The starting design was an 89-residue minibinder, mostly helical, that laid a short strand along the edge of a C-type lectin domain-containing protein from Ciona intestinalis. All structures and binding effects described here were predicted by computation, and none is an experimental finding.

Target: MSKKREAADYCYSQGGGLVDIVNKEMYDLVYHYASVSITTSSPYGTFYVWLAMLYTSEDQLVRQSNGGPVSYVRWHLRSGEESIIWTVADHNHPNVEYTGYWTNDGDYDMGFPLCTKYMG

Starting design: GPPDLDDRVLINADDRGFTPRQRIIVQLAALIGDADRARRLLAEFRRRVAAGDEEGDDEIFAALFAVLADAPALKRRLIRLYREEVERQ

In silico complex, binder last:
């Protein structure tokens, strides 16, 4: 786990970037991937994942890192910071209700990197 | 239609140094509906990669293909990408 800058740098080192979740279908797919494939030892059954999307408090919209649209957002907590950290439930705790996005400054919390890489 | 992950793969920190085809295997395994089975397969696959067992890639891929036989469009896309990466070598 790391701060957002370090997580983004890891994804860049792998030829990709932090993931942009743009709609509900992608949310569900990436959630299942993260819940199953990320190794965690959290005693609370949840962990944090860094996302590339940014929140703008003036218009209360989430946008992709490239400025493109986002059509699905699931908030856990919204405090006005621009970065988004994602609370994901470990597959061993499927009934946890605390999942969703938090606003964050990128420095306060530690989260896992989650990257996408174009295969072209 | 399929999610907006067209021609992209997901990567996390557990897959440091994996080849493109190995990352596709991880993503396919995460599509197994039984999360315990998916995690056991991933742990075994990651162990084989750490041990340098490159022949394990095709063995695990074949097992995944059989388990995911009625694959949705995303599964078919990932299978195509895996085969393309094999041909690139």

Binder Asp7, Val9 and Ile11 made backbone hydrogen bonds with target Met119, Lys117 and Cys115, respectively, while binder Leu10 rested against Val30 and Tyr33 of a target helix. In the following binder loop, Asn12 hydrogen-bonded to target Tyr10, Tyr33 and Ser37, and Asp14 to target Thr39. The binder's second helix reached target Val36, Ser37 and His91.

The first mutant combined arginine 8 to leucine, glutamine 27 to asparagine and alanine 35 to proline. Binder Arg8 had lain against target Thr116, Lys117 and Tyr118, Gln27 had grazed target Tyr33, and Ala35 had touched target His91. Predicted binding was stronger, and this became the best design so far. Leu8 kept target Thr116 and Tyr118, while Asn27 and Pro35 retained their predecessors' contacts. Binder Pro3 gained target Val22 and Tyr118, and Leu5 gained target Glu25, though binder Glu85 left target Met119. Leucine may have helped by removing a positive charge near target Lys117, but no substitution was tested alone.

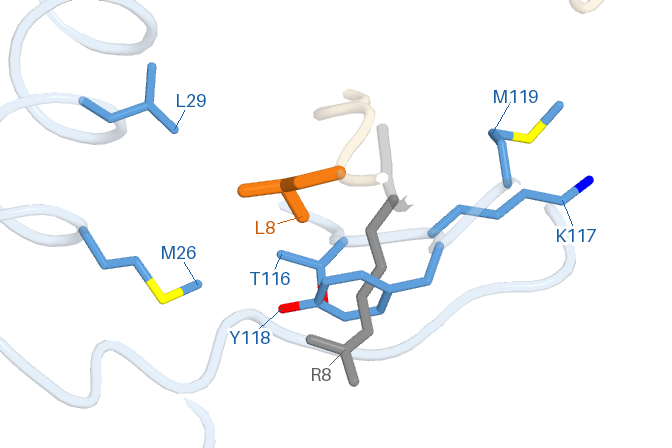
Arginine 8 to leucine near target Thr116, Lys117 and Tyr118, with the old side chain gray, the new one orange and target residues blue. Each close-up shows one of several predicted models, with close polar atoms joined by dashes; the discussion ignores those that don't recur across predictions.

Proline 3 to serine altered the binder residue now resting on target Val22 and Tyr118. Predicted binding was about the same, and the substitution was not kept. Ser3 had no lasting contact with the target, suggesting that this nonpolar contact near the chain's end contributed little.

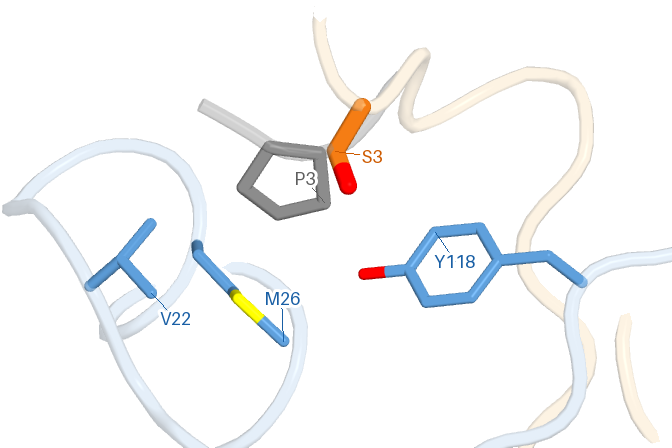
Proline 3 to serine, with target Val22, Met26 and Tyr118.

At the binder's second helix, proline 35 to arginine replaced a ring that touched target His91. The model saw little difference in binding, so proline stayed. Arg35 leaned on target Val36 instead, and hydrogen bonds from binder Leu10 to target Tyr33 and binder Arg39 to target Asn92 disappeared. The position seemed to have room for very different side chains.

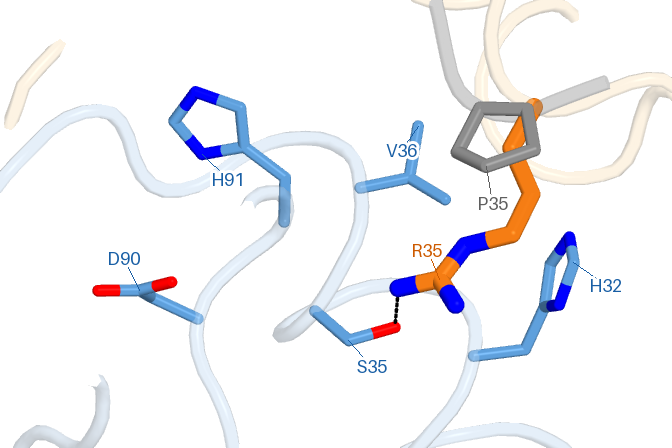
Proline 35 to arginine, with target Val36 and His91.

Next door, binder Asp36 only brushed target His91, and it was changed from aspartate 36 to glutamine. Predicted binding held steady, and the mutant was set aside. Gln36 was equally peripheral, while binder Arg39 traded its hydrogen bond to target Asn92 for one to the backbone of target Val36. The negative charge appeared dispensable.

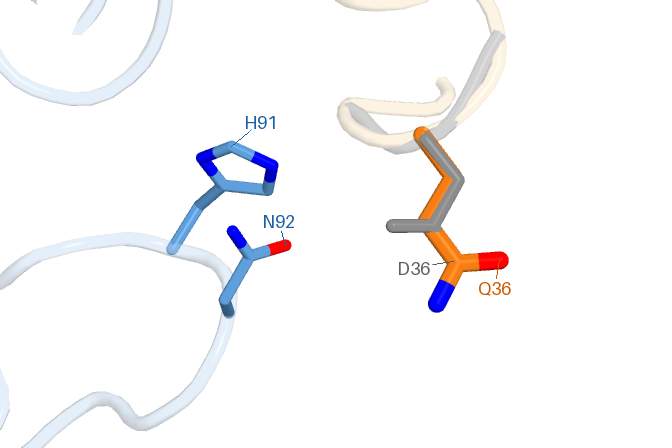
Aspartate 36 to glutamine, with target His91 and Asn92.

Aspartate 7 to proline, asparagine 12 to glycine and aspartate 15 to glutamate were made together. Binder Asp7 had paired with the backbone of target Met119, Asn12 had hydrogen-bonded to target Tyr10, Tyr33 and Ser37, and Asp15 to target Tyr33. Predicted binding was far weaker, with no reliable placement of the binder, and all were discarded. Proline cannot donate a backbone hydrogen bond, glycine removes the polar side chain, and glutamate moves the charge outward. Any of these could have been responsible.

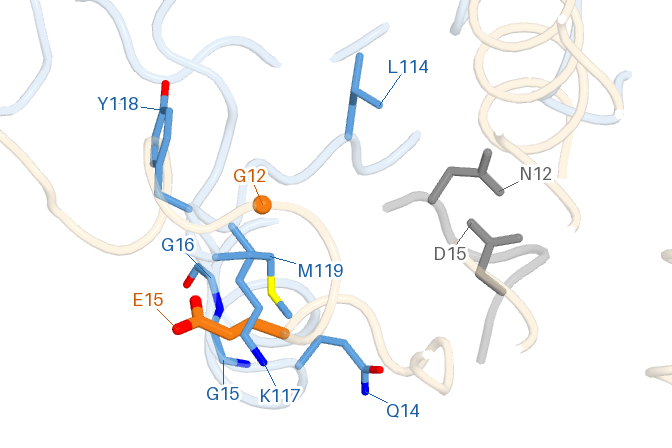
Asparagine 12 to glycine and aspartate 15 to glutamate, overlaid on the earlier pose, with target Gln14, Leu114 and Lys117.

Valine 26 to tyrosine enlarged a residue in the binder's first helix that just reached target Tyr33. Predicted binding was essentially unchanged, and valine was retained. Tyr26 lay against target Ser37 and hydrogen-bonded to its backbone, but binder Arg46 lost its own bond to that backbone. One interaction had probably just replaced the other.

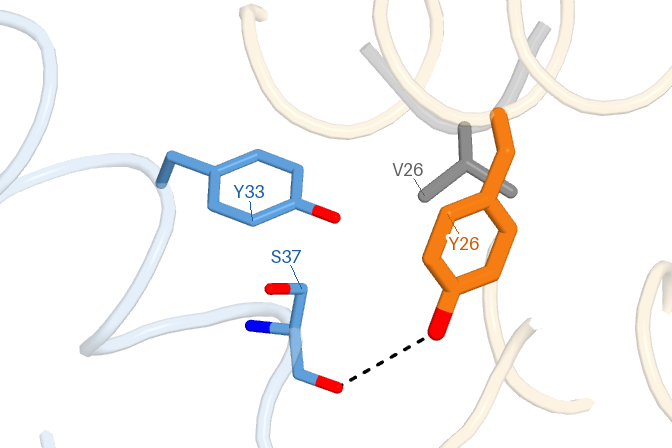
Valine 26 to tyrosine, with target Tyr33 and Ser37.

Near the binder's N-terminus, aspartate 4 to phenylalanine changed a loop residue in slight contact with target Tyr118. This was predicted to impair binding severely and was dropped. The model could not settle on a bound arrangement. So faint an original contact did not explain the loss.

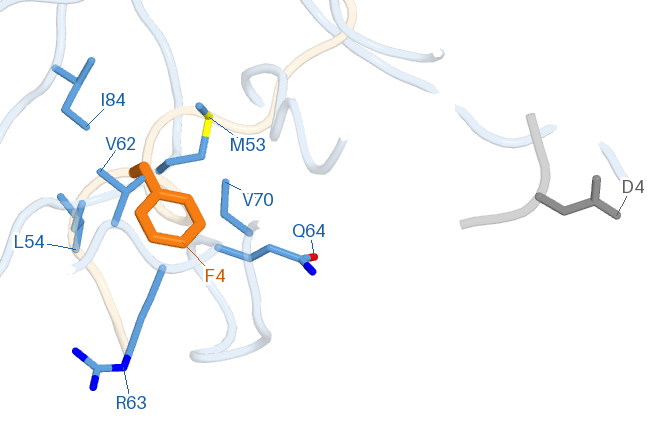
Aspartate 4 to phenylalanine, overlaid on the earlier pose, with target Met53, Leu54 and Val62.

Arginine 46 to tyrosine replaced the binder side chain that hydrogen-bonded to the backbone of target Ser37. Predicted binding became much weaker, with no dependable docking, so arginine remained. A rigid ring probably could not reach that backbone as the long, flexible arginine had. Unlike in the Tyr26 mutant, no other binder residue had been changed that might take over the bond.

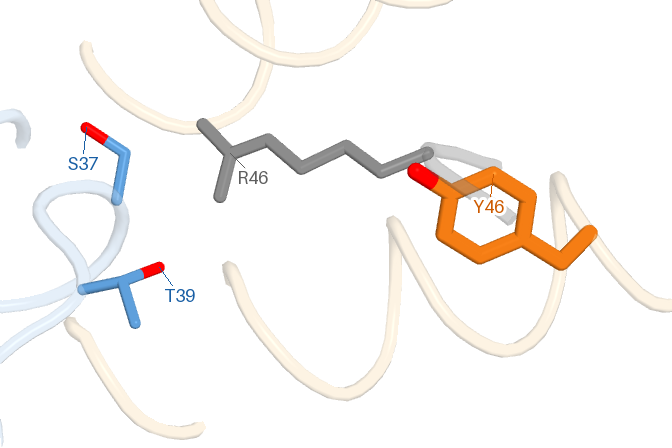
Arginine 46 to tyrosine, overlaid on the earlier pose, with target Ser37 and Thr39.

Asparagine 27 to valine revisited a first-helix position at the fringe of target Tyr33. The substitution was predicted to impair binding greatly and was rejected. No convincing complex emerged. Both glutamine and asparagine had been accommodated here, so a polar amide may have suited the site better than a branched nonpolar group, although the contacts offered little explanation.

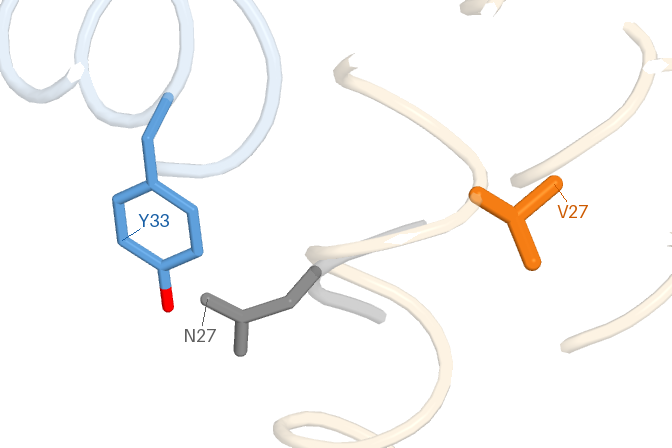
Asparagine 27 to valine, overlaid on the earlier pose, with target Tyr33.

Just ahead of the binder strand came aspartate 7 to threonine. Asp7 had made a backbone hydrogen bond with target Met119 and touched target Gly120. Binding was predicted to improve, making this the best design so far and the parent of the mutants that followed. Thr7 preserved the backbone bond and settled against Met119 itself, while binder Arg39 lost its bond to target Asn92. Threonine favors extended backbones and carries a methyl group, which plausibly suited a strand edge beside methionine.

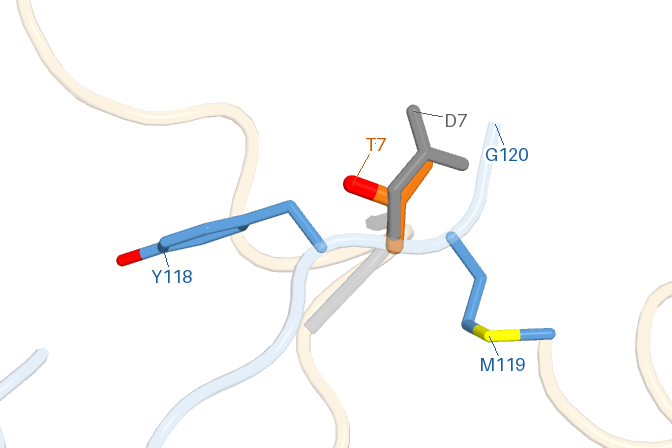
Aspartate 7 to threonine, with target Tyr118, Met119 and Gly120.

Aspartate 15 to glycine removed the binder loop side chain that hydrogen-bonded to target Tyr33. Predicted binding was far weaker, the binder's position became uncertain, and the mutant was abandoned. Glycine probably both forfeited the bond and loosened the loop. The earlier mutant containing glutamate here had also fared poorly, consistent with a preference for aspartate.

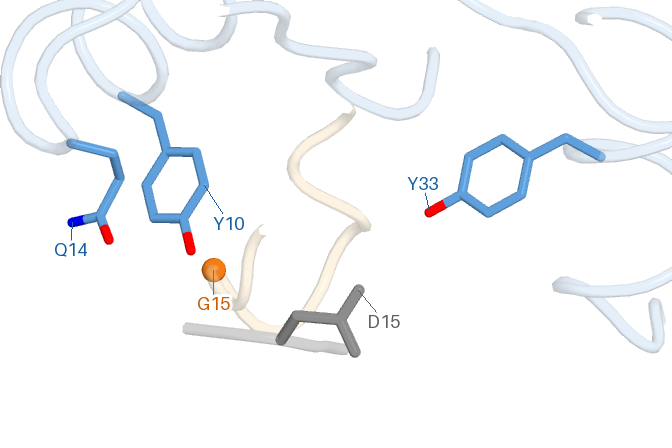
Aspartate 15 to glycine, with target Tyr10, Gln14 and Tyr33.

Another mutant joined threonine 7 to leucine, valine 26 to serine and isoleucine 32 to alanine. Binder Thr7 had held target Met119, while Val26 and Ile32 had skimmed target Tyr33 and His32, respectively. Together they were predicted to impair binding sharply, and none was kept. The model found no trustworthy binding mode. Shrinking nonpolar residues may have loosened the binder's fold, or leucine may have fitted the strand edge poorly.

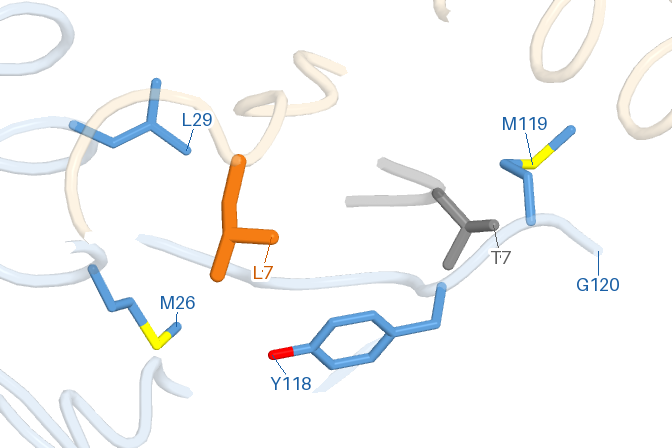
Threonine 7 to leucine, overlaid on the earlier pose, with target Tyr118, Met119 and Gly120.

Proline 3 to alanine was combined with alanine 30 to lysine and isoleucine 32 to methionine. Binder Pro3 had touched target Val22 and Tyr118, Ala30 had sat against target Tyr33 with a backbone hydrogen bond to target His32, and Ile32 had grazed that histidine. Much weaker binding was predicted, without a well-defined complex, and the set was discarded. Since serine had been tolerated at position 3, a likelier cause was lysine crowding the target helix, though methionine could not be excluded.

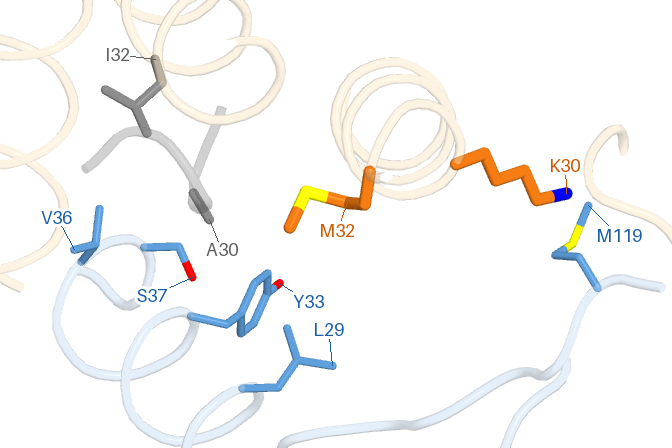
Alanine 30 to lysine and isoleucine 32 to methionine, overlaid on the earlier pose, with target Leu29, Tyr33 and Val36.

Valine 49 to arginine changed a second-helix binder residue that had no persistent target contact. Predicted binding fell steeply, so valine stayed. Arg49 did not engage the target either, but binder Asp14 lost its hydrogen bond to the backbone of target Thr39. The arginine may have disturbed that loop indirectly, although the contacts left the size of the effect unexplained.

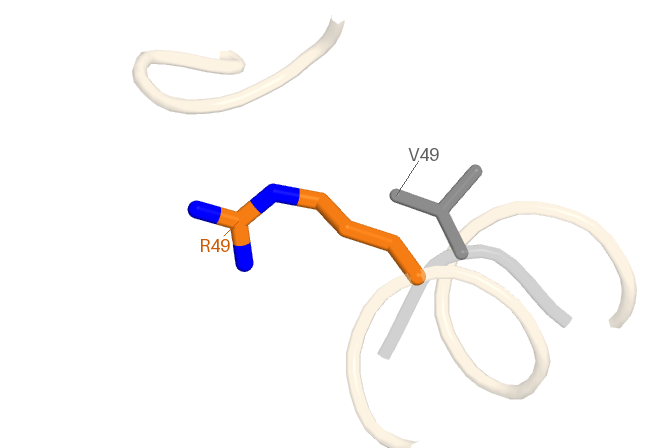
Valine 49 to arginine, with the old binder overlaid on the new pose and no target residue near enough to draw.

In the binder's fourth helix, leucine 78 to arginine likewise altered a residue without a regular target partner. It was predicted to impair binding heavily and was not adopted. The binder could not be placed with confidence. No interface contact accounted for this, but a charge may have disrupted the binder's own helix packing.

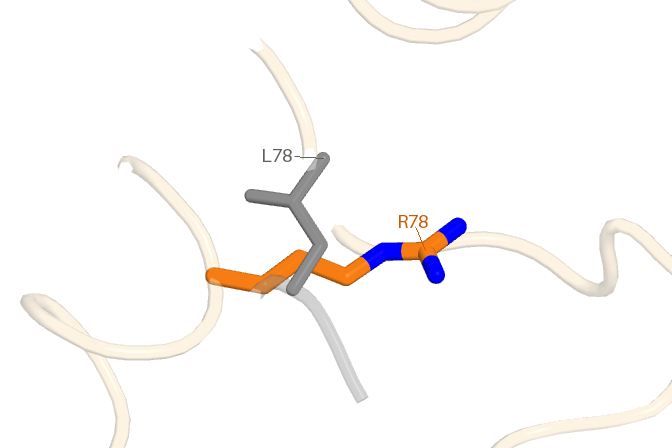
Leucine 78 to arginine, overlaid on the earlier pose, with no target residue near enough to draw.

Leucine 10 to arginine, aspartate 14 to leucine and leucine 31 to arginine formed the next mutant. Binder Leu10 had nestled against target Val30 and Tyr33, Asp14 had hydrogen-bonded to target Thr39, and Leu31 had lightly met target His32. Predicted binding was far weaker, no credible pose remained, and the mutant was dropped. A charge on a nonpolar patch and a nonpolar group at a hydrogen-bonding site were both plausible causes, but their effects could not be separated.

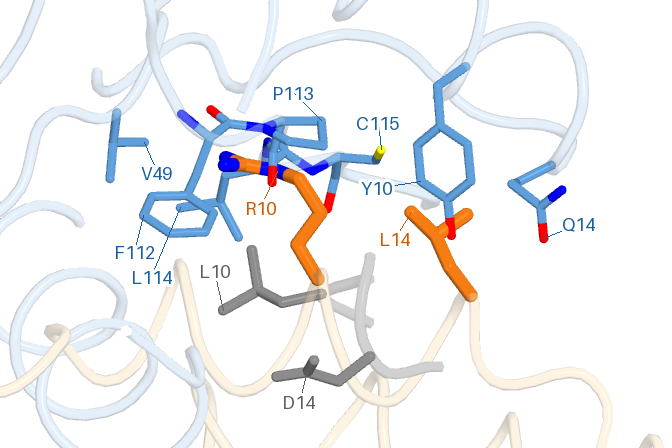
Leucine 10 to arginine and aspartate 14 to leucine, overlaid on the earlier pose, with target Tyr10, Gln14 and Pro113.

Alanine 13 to threonine came with arginine 39 to tyrosine and arginine 88 to lysine. Binder Ala13 had touched target Pro113, Arg39 had contacted target Val36 and His91 and hydrogen-bonded to the Val36 backbone, and Arg88 had stood clear of the target. Predicted binding scarcely moved, so the best design so far stood. Thr13 added target Tyr10, Tyr39 kept only target His91, and Lys88 remained uninvolved. Binder Ala38 and Leu42 gained target Val36, while binder Gly17 and Arg23 lost backbone-mediated bonds with target Gln14, and Pro35 left target His91. Gains and losses may have cancelled.

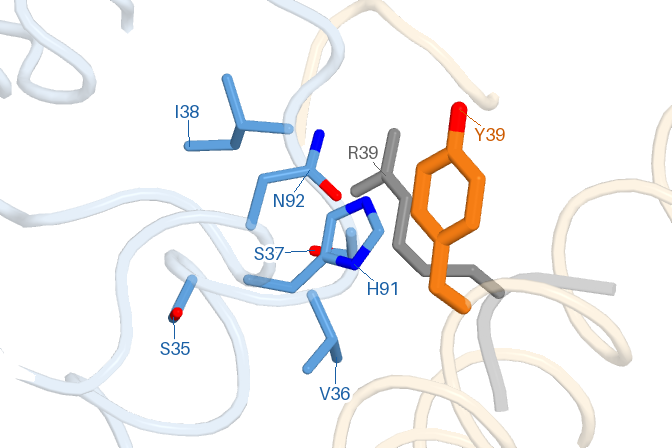
Arginine 39 to tyrosine, with target Val36, His91 and Asn92.

Threonine 7 to tryptophan, alanine 30 to lysine and aspartate 36 to tyrosine each added bulk. Binder Thr7 had paired with target Met119, Ala30 had abutted target Tyr33, and Asp36 had hydrogen-bonded to target His91. The combination was predicted to impair binding profoundly and was rejected. Its placement on the target was unreliable. Lys30 had again accompanied a large loss, which fitted the idea of crowding, but either aromatic ring could also have contributed.

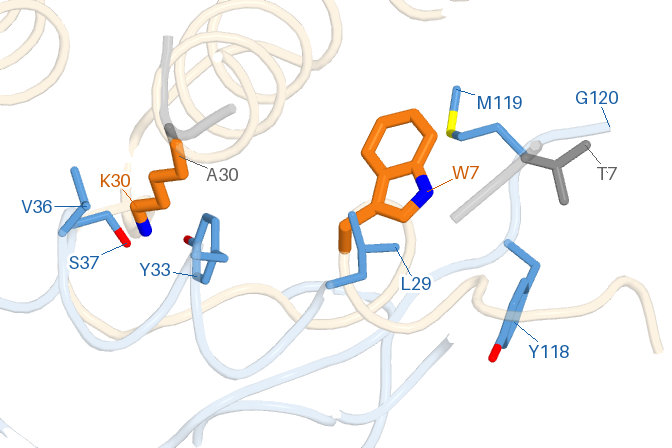
Threonine 7 to tryptophan and alanine 30 to lysine, overlaid on the earlier pose, with target Tyr33, Tyr118 and Met119.

Proline 3 to leucine, aspartate 14 to tyrosine and glycine 17 to leucine all fell in binder loops. Pro3 had lain on target Val22 and Tyr118, Asp14 had hydrogen-bonded to the side chain and backbone of target Thr39, and Gly17 had made a backbone bond to target Gln14. Predicted binding was much weaker, with no clear docked position, and these too were left behind. Tyrosine probably could not reproduce aspartate's compact bonding, and leucine might have strained a turn that needed glycine, but neither was tested alone.

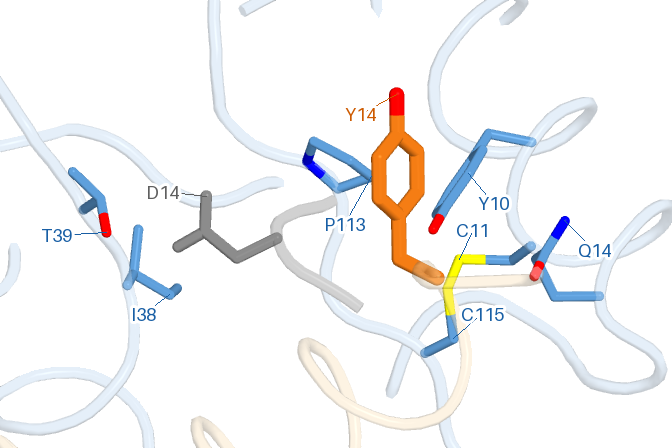
Aspartate 14 to tyrosine, overlaid on the earlier pose, with target Tyr10, Ile38 and Thr39.

The best design overall carried aspartate 7 to threonine, arginine 8 to leucine, glutamine 27 to asparagine and alanine 35 to proline. Its interface was confidently modelled, and its predicted binding was far stronger than that of the starting design.

Final design: GPPDLDTLVLINADDRGFTPRQRIIVNLAALIGDPDRARRLLAEFRRRVAAGDEEGDDEIFAALFAVLADAPALKRRLIRLYREEVERQ

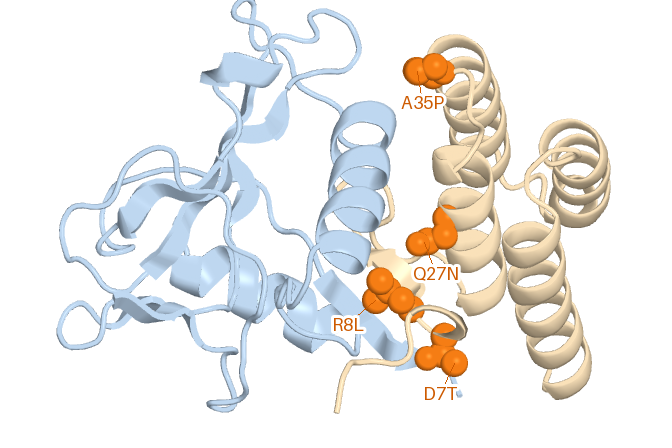
The final complex, with the target pale blue, the binder pale orange and side chains differing from the start as orange spheres.

For this target, the predictions favored backbone pairing with Cys115, Lys117 and Met119 through binder positions 11, 9 and 7. Threonine suited position 7, and the best design placed leucine at 8 against target Thr116 and Tyr118 and at 10 against target Val30 and Tyr33. The favored binder loop kept short polar side chains, with Asn12 facing target Tyr33 and Ser37, Asp14 facing target Thr39 and Asp15 facing target Tyr33. Of these, only Asp15 was tested alone. The predictions also favored a polar amide at binder position 27, Arg46 reaching the target Ser37 backbone and, less certainly, a small residue at 30.

Binder positions 3, 26, 35 and 36 each tolerated a single substitution without predicted gain. The predictions argued against phenylalanine at binder position 4, against stripping the loop of its hydrogen-bonding groups, and against arginine in place of binder Val49 or Leu78, even though neither residue steadily touched the target.